The target is a bacteriocin transporter from Bacillales, possibly a single domain of it.

Target sequence: MKNKIFGAILYLSLALGLSTAAYASTEYAEGGTWSHGVGSKYVWSYYYHGHKGHGATAIGKYRSFSGYTRAGVKAKASATKNNWWVNRAYYNIY

Starting nanobody (VHH), numbered sequentially along the chain: QVQLAETGGGLVQPGGARTLSCAASESNINYFAMGWYRQAPGKPRELVAEILSSGRAYYGDSLKGRFTISRDNAANTVNLQMNNLAPEDTALYYCNAILESRRSYDDYWGQGTQVTVSS

Every structure and every effect on binding described here is a computed prediction, not a measurement.

## L52F, Y58N and S101G

Combining L52F and Y58N in CDR2 with S101G in CDR3 is predicted to destabilize the complex severely. In the starting design, binder Leu52 rests against target Trp85, binder Tyr58 lies against target Trp84 and Trp85, and binder Ser101 only grazes target Tyr90. The variant cannot be placed reliably on the target. Disruption around the tryptophans is plausible, but the three effects cannot be separated. The starting design remains the current lead.

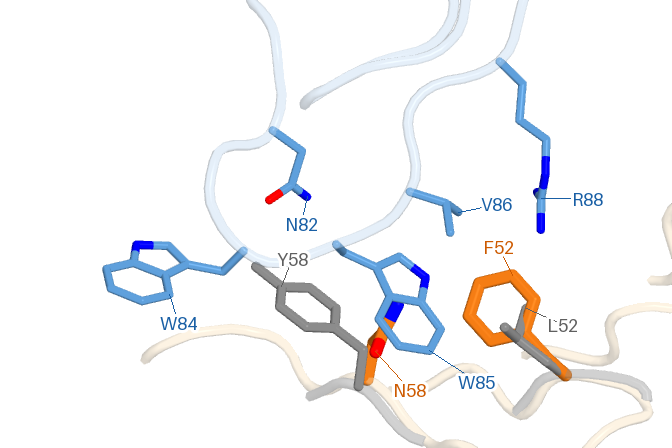
Y58N and L52F overlaid on the earlier pose near target Trp84 and Trp85, with old side chains gray, new ones orange and target residues blue. Dashes in these pictures mark polar contacts in a single prediction; the description keeps to bonds found in a majority of the models.

## Y58V and Y105R

The variant carrying Y58V and Y105R ranks far lower than the current lead and has no dependable binding geometry. Binder Tyr105, in CDR3, normally lies across target Thr57, Ile59, Phe65 and Tyr90 and hydrogen-bonds to target Arg63. An arginine here could be repelled by Arg63, while valine at 58 may be too short to reach the target's tryptophans.

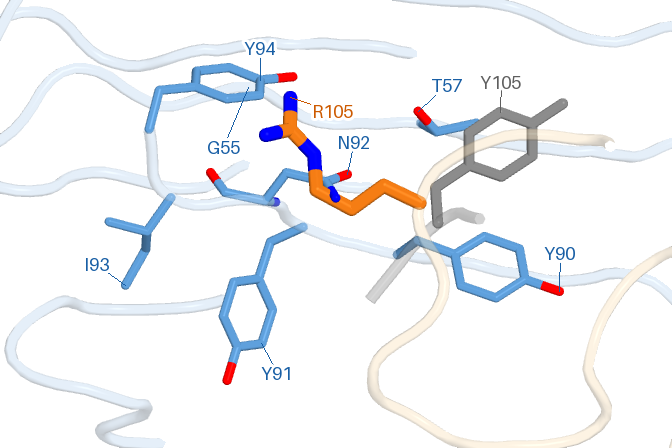
Y105R overlaid on the earlier pose near target Thr57, Tyr90 and Asn92.

## L52Y

On its own, L52Y is computed to be strongly unfavorable. No reliable pose emerges, so the tyrosine's contacts are unknown. The likely inference is that the space beside target Trp85 suits a branched aliphatic side chain better than a larger, rigid ring, which also fits the earlier variant containing L52F.

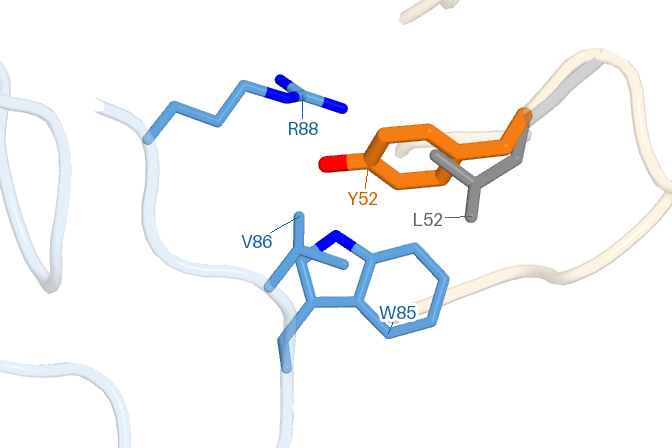
L52Y overlaid on the earlier pose beside target Trp85, Val86 and Arg88.

## S104D

The CDR3 mutation S104D leaves predicted stability essentially unchanged and is not kept. Binder Ser104 hydrogen-bonds to target Asn92, whereas the aspartate pairs its backbone with that of target Tyr91. Binder Arg103 gives up its own backbone bond to Tyr91 and gains contact with target Glu30, and binder Tyr105 loses its backbone bond to Asn92. The loop appears to trade interactions without net gain.

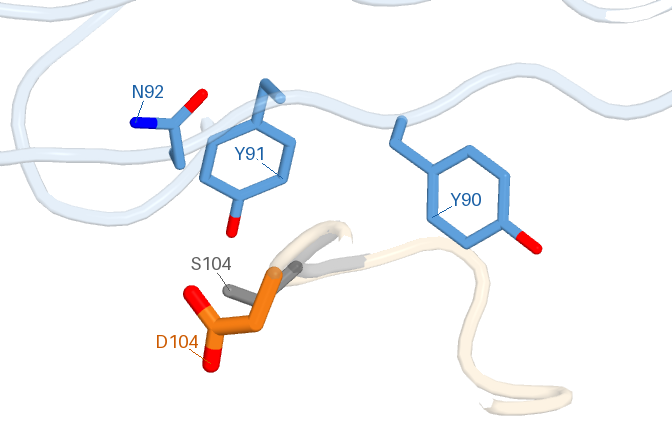
S104D beside target Tyr90, Tyr91 and Asn92.

## Y58A and Y105M

Together, Y58A and Y105M rank lower than the current lead, and the modelled pose is uncertain. Alanine removes the ring that meets target Trp84 and Trp85. Methionine remains hydrophobic but offers target Arg63 no good polar partner. Either loss could contribute, and both mutations are dropped.

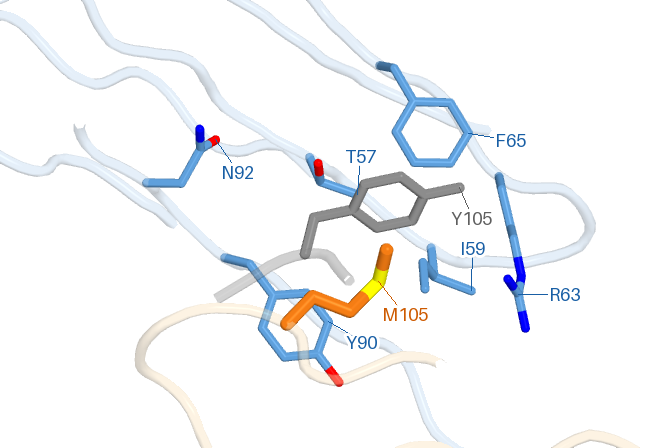
Y105M among target Thr57, Ile59, Arg63, Phe65 and Tyr90.

## Y58R

Y58R is predicted to stabilize the complex, and this variant becomes the current lead. Tyrosine touches both target Trp84 and Trp85, while arginine keeps only Trp85. Elsewhere, binder Glu50 settles against Trp85, binder Arg56 hydrogen-bonds to the Trp84 backbone, and binder Ile98 meets target Arg63. A long cationic side chain suits the electron-rich face of an indole, so the gain may reflect that pairing, the surrounding adjustments, or both.

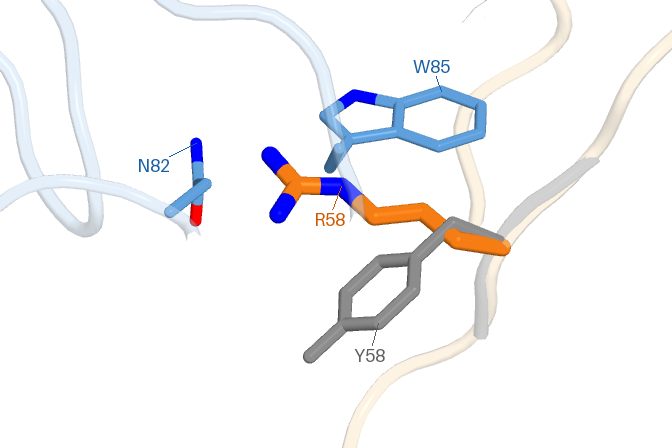
Y58R near target Asn82 and Trp85, with the old binder overlaid on the new pose.

## S104R

Adding S104R is computed to be favorable, and the mutation is carried forward. In the Y58R background, binder Ser104 only brushes target Tyr90, Tyr91 and Asn92. Arginine reaches target Glu30 to form a salt bridge and lies against Tyr91, while binder Tyr105 gains a backbone-to-backbone hydrogen bond with Tyr91. Length and positive charge together probably give access to a carboxylate beyond serine's reach.

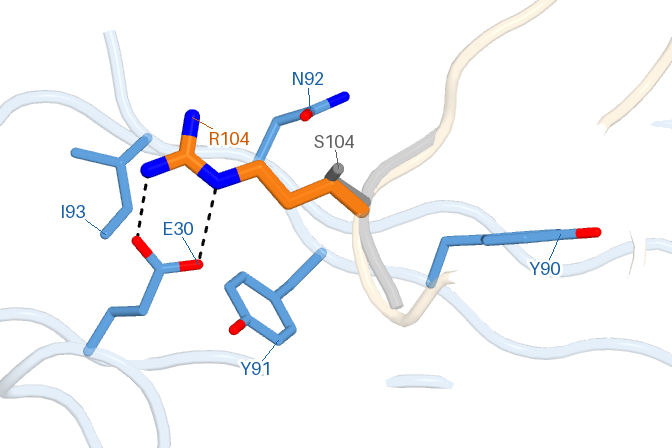
S104R with target Glu30, Tyr91 and Asn92.

## R102S and R103K

The CDR3 pair R102S and R103K ranks higher and gives the new current lead. Binder residue 102 makes only glancing contact with target Tyr90 in either form. Binder Lys103 preserves the arginine's salt bridge to target Glu27, its packing against target Trp34 and Tyr91, and its backbone pairing with Tyr91, but drops a hydrogen bond to the backbone of target Tyr28. These contacts do not explain the gain, and neither mutation can be credited alone.

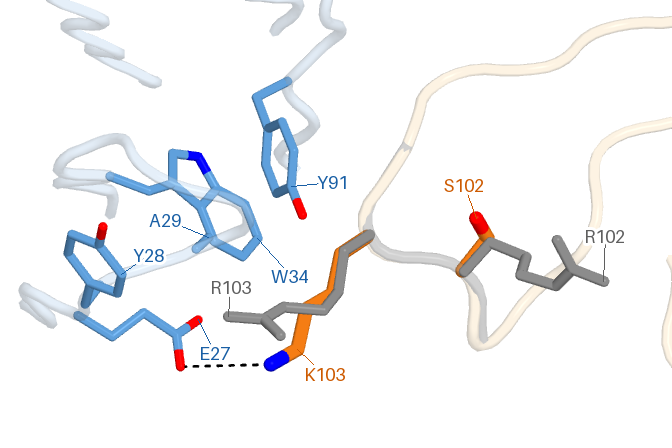
R103K and R102S with target Glu27, Tyr28, Trp34 and Tyr91.

## Y105F

Y105F is computed to be neutral, so tyrosine stays. Phenylalanine covers the same target patch of Thr57, Ile59, Phe65 and Tyr90 and retains the backbone bonds to target Tyr91 and Asn92. Only the hydrogen bond to target Arg63 disappears, suggesting that the hydroxyl adds little while the ring is in place.

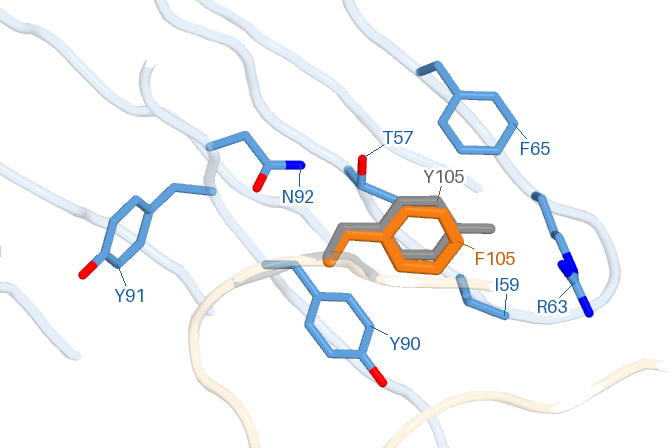
Y105F against target Thr57, Ile59, Arg63, Phe65 and Tyr90.

## S101F

With S101F, the design ranks about level with the current lead, which is retained. Binder Ser101 has no consistent partner, while phenylalanine reaches target Leu18. This hydrophobic contact lies outside the main site and appears to bring little net benefit.

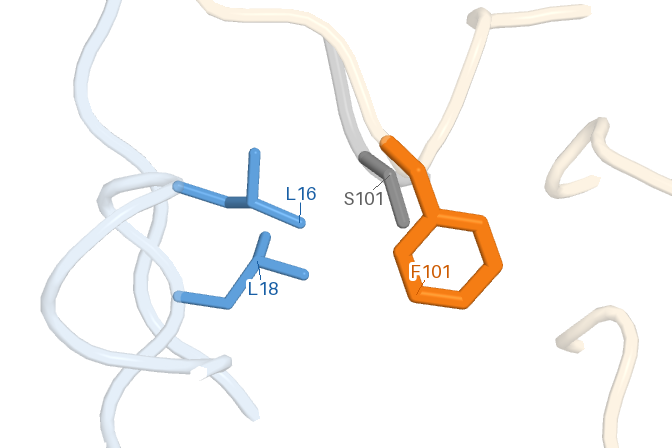
S101F near target Leu16 and Leu18.

## E100R

Reversing a CDR3 charge with E100R has no appreciable effect on predicted stability and is not adopted. Binder Glu100 engages target Arg88 through a salt bridge, packing and a backbone hydrogen bond, whereas arginine makes no lasting contact. The contacts would suggest a penalty and do not account for its absence, although exposed salt bridges often scarcely repay the cost of shedding water.

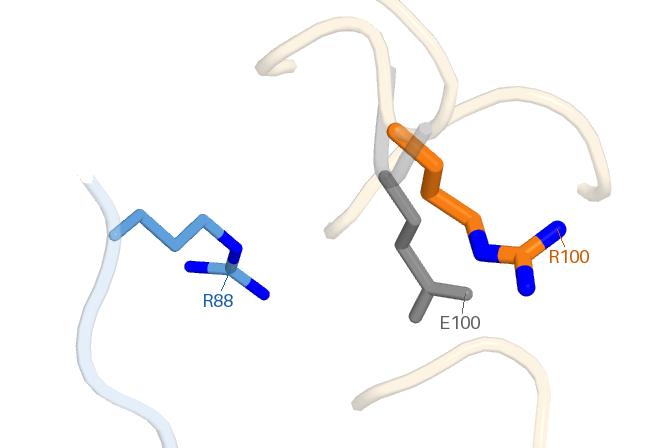
E100R beside target Arg88.

## R104S and Y105T

R104S with Y105T is predicted to destabilize the complex greatly, leaving no trustworthy pose. In the current lead, binder Arg104 bridges to target Glu30 and lies against target Tyr91 and Ile93, while binder Tyr105 covers the neighboring hydrophobic patch. Shortening both side chains probably strips CDR3 of adjacent supports, though this variant cannot apportion the loss.

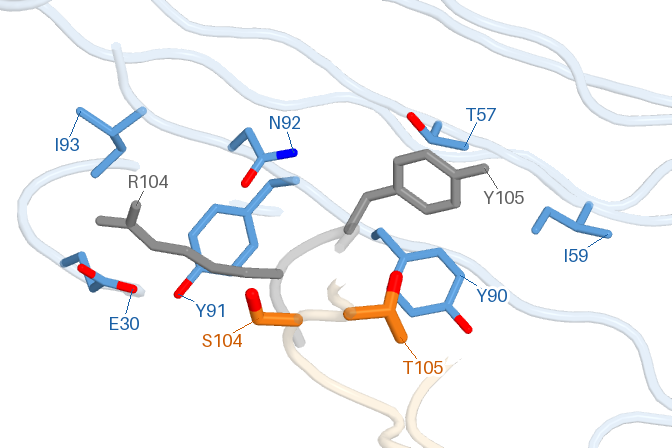
Y105T and R104S overlaid on the earlier pose near target Glu30, Thr57, Tyr90 and Tyr91.

## N96G

The N96G variant ranks about the same as the current lead and is set aside. Glycine removes the hydrogen bond from binder Asn96, at the base of CDR3, to target Arg63, and binder Ile98 shifts from Arg63 to target Tyr90. The bond seems dispensable, perhaps because Arg63 has other partners on the binder.

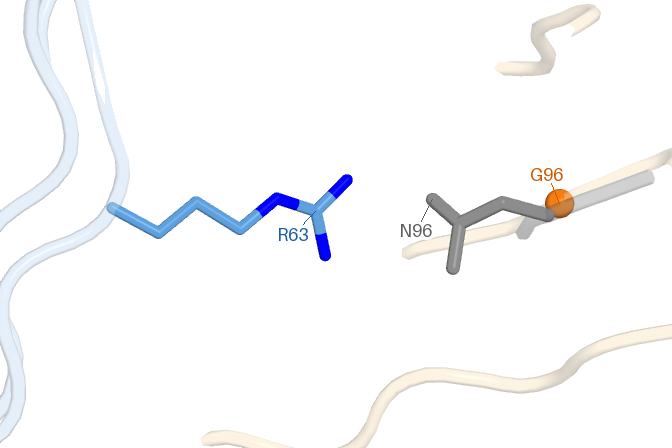
N96G beside target Arg63.

## R58K

R58K makes little difference to predicted stability, and arginine is kept. In this background, either side chain hydrogen-bonds to target Asn82 and rests on target Trp85. Binder Arg56 also picks up contacts with target Leu18 and the backbone of target Gly17, without evident benefit. Position 58 thus seems to accept either long cation, with no special need for a guanidinium group.

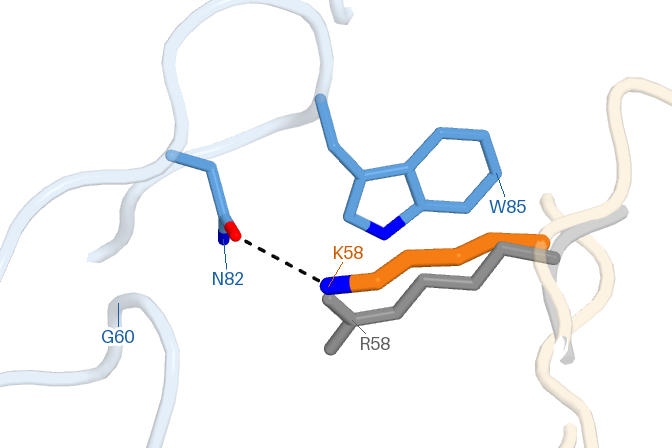
R58K with target Asn82 and Trp85.

## R58K and R104S

Pairing R58K with R104S is computed to be unfavorable, so the current lead stands. Binder Lys58 keeps the contacts with target Asn82 and Trp85. Binder Ser104 hydrogen-bonds to target Asn92 but forfeits the salt bridge to target Glu30 and the packing against target Tyr91 and Ile93. Binder Tyr105 also loses its backbone pairing with Tyr91. Because R58K alone is neutral, the loss points to R104S, mirroring the earlier gain from S104R.

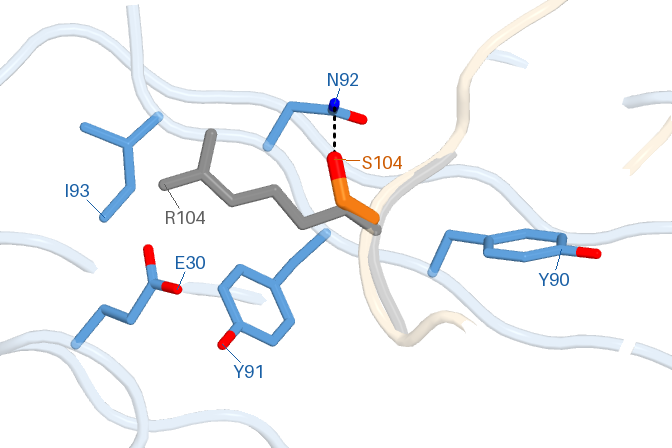
R104S with target Glu30, Tyr91, Asn92 and Ile93.

## Y105E

Y105E ranks roughly even with the current lead and is not carried forward. Glutamate still touches target Thr57 and Tyr90 but loses target Ile59 and Phe65, along with the backbone bonds to target Tyr91 and Asn92. In exchange, it hydrogen-bonds to Thr57 and forms a salt bridge with target Arg63, which lets go of binder Tyr37, Asn96 and Ile98. Binder Glu50 gains a salt bridge to target Arg88. Charge pairing apparently compensates for lost packing, so an aromatic ring is not the only option here.

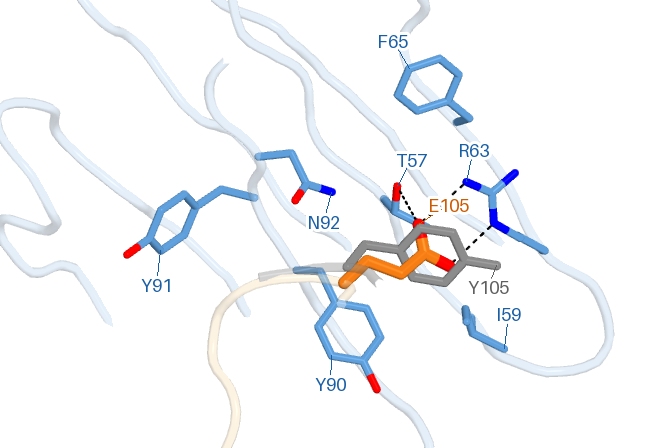
Y105E among target Thr57, Ile59, Arg63, Phe65 and Tyr90.

## N96E, S101F and D106Y

The CDR3 combination of N96E, S101F and D106Y is predicted to stabilize the complex and becomes the current lead. Binder Glu96 turns a hydrogen bond with target Arg63 into a salt bridge, while binder positions 101 and 106 have no persistent target contact before or after. Binder Glu50 gains a salt bridge to target Arg88, binder Glu100 loses its packing and backbone bond there, and binder Ile98 leaves Arg63. The new charge pairs offer a plausible explanation, and S101F alone is neutral, but no variant separates N96E from D106Y, so the gain belongs to the combination.

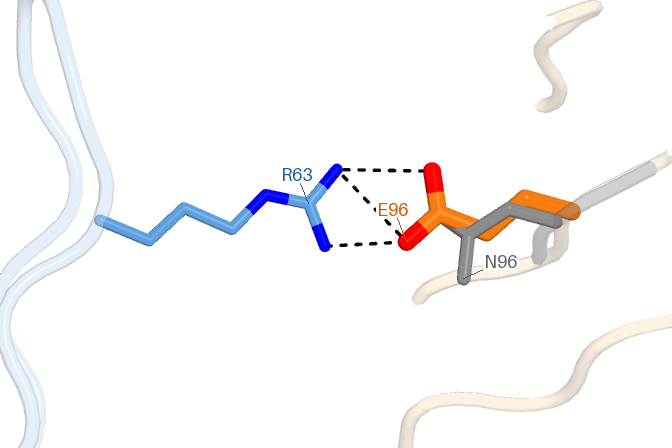
N96E beside target Arg63.

## What the target favors

The best design overall carries Y58R, N96E, S101F, R102S, R103K, S104R and D106Y. It ranks far higher than the starting design, and its interface is modelled with confidence.

Final sequence: QVQLAETGGGLVQPGGARTLSCAASESNINYFAMGWYRQAPGKPRELVAEILSSGRARYGDSLKGRFTISRDNAANTVNLQMNNLAPEDTALYYCEAILEFSKRYYDYWGQGTQVTVSS

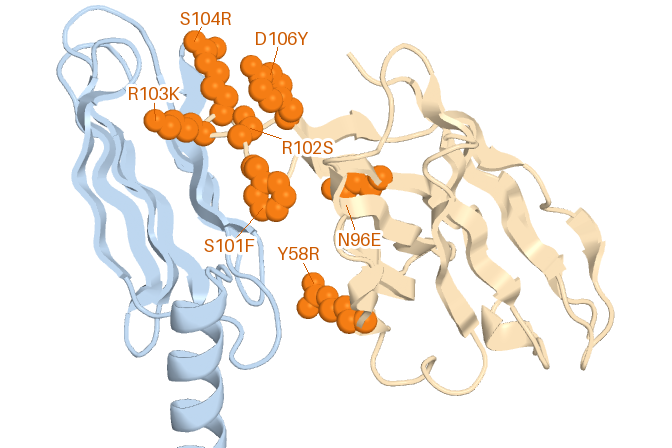
The whole final complex, with the target pale blue, the binder pale orange and side chains that differ from the start as orange spheres.

The predictions favor a binder whose CDR3 pairs its backbone with target Tyr91 and matches the charges around it. Long cations at binder positions 103 and 104 meet target Glu27 and Glu30, with the clearest evidence for Arg104. Position 105 suits tyrosine or phenylalanine over target Thr57, Ile59, Phe65 and Tyr90, although glutamate does about as well, apparently by engaging target Arg63. In the best design, that arginine is met by binder Glu96, Asp107 and framework Tyr37.

In CDR2, the favored arrangement surrounds target Trp85 with binder Glu50, Leu52, Arg56 and an arginine or lysine at 58. Binder positions 100 and 101 appear more permissive.

The predictions argue against an aromatic ring at binder position 52 and against shortening Arg104 to serine. Small side chains at 58, and arginine, methionine or threonine at 105, also warrant caution, though they appear only alongside other mutations.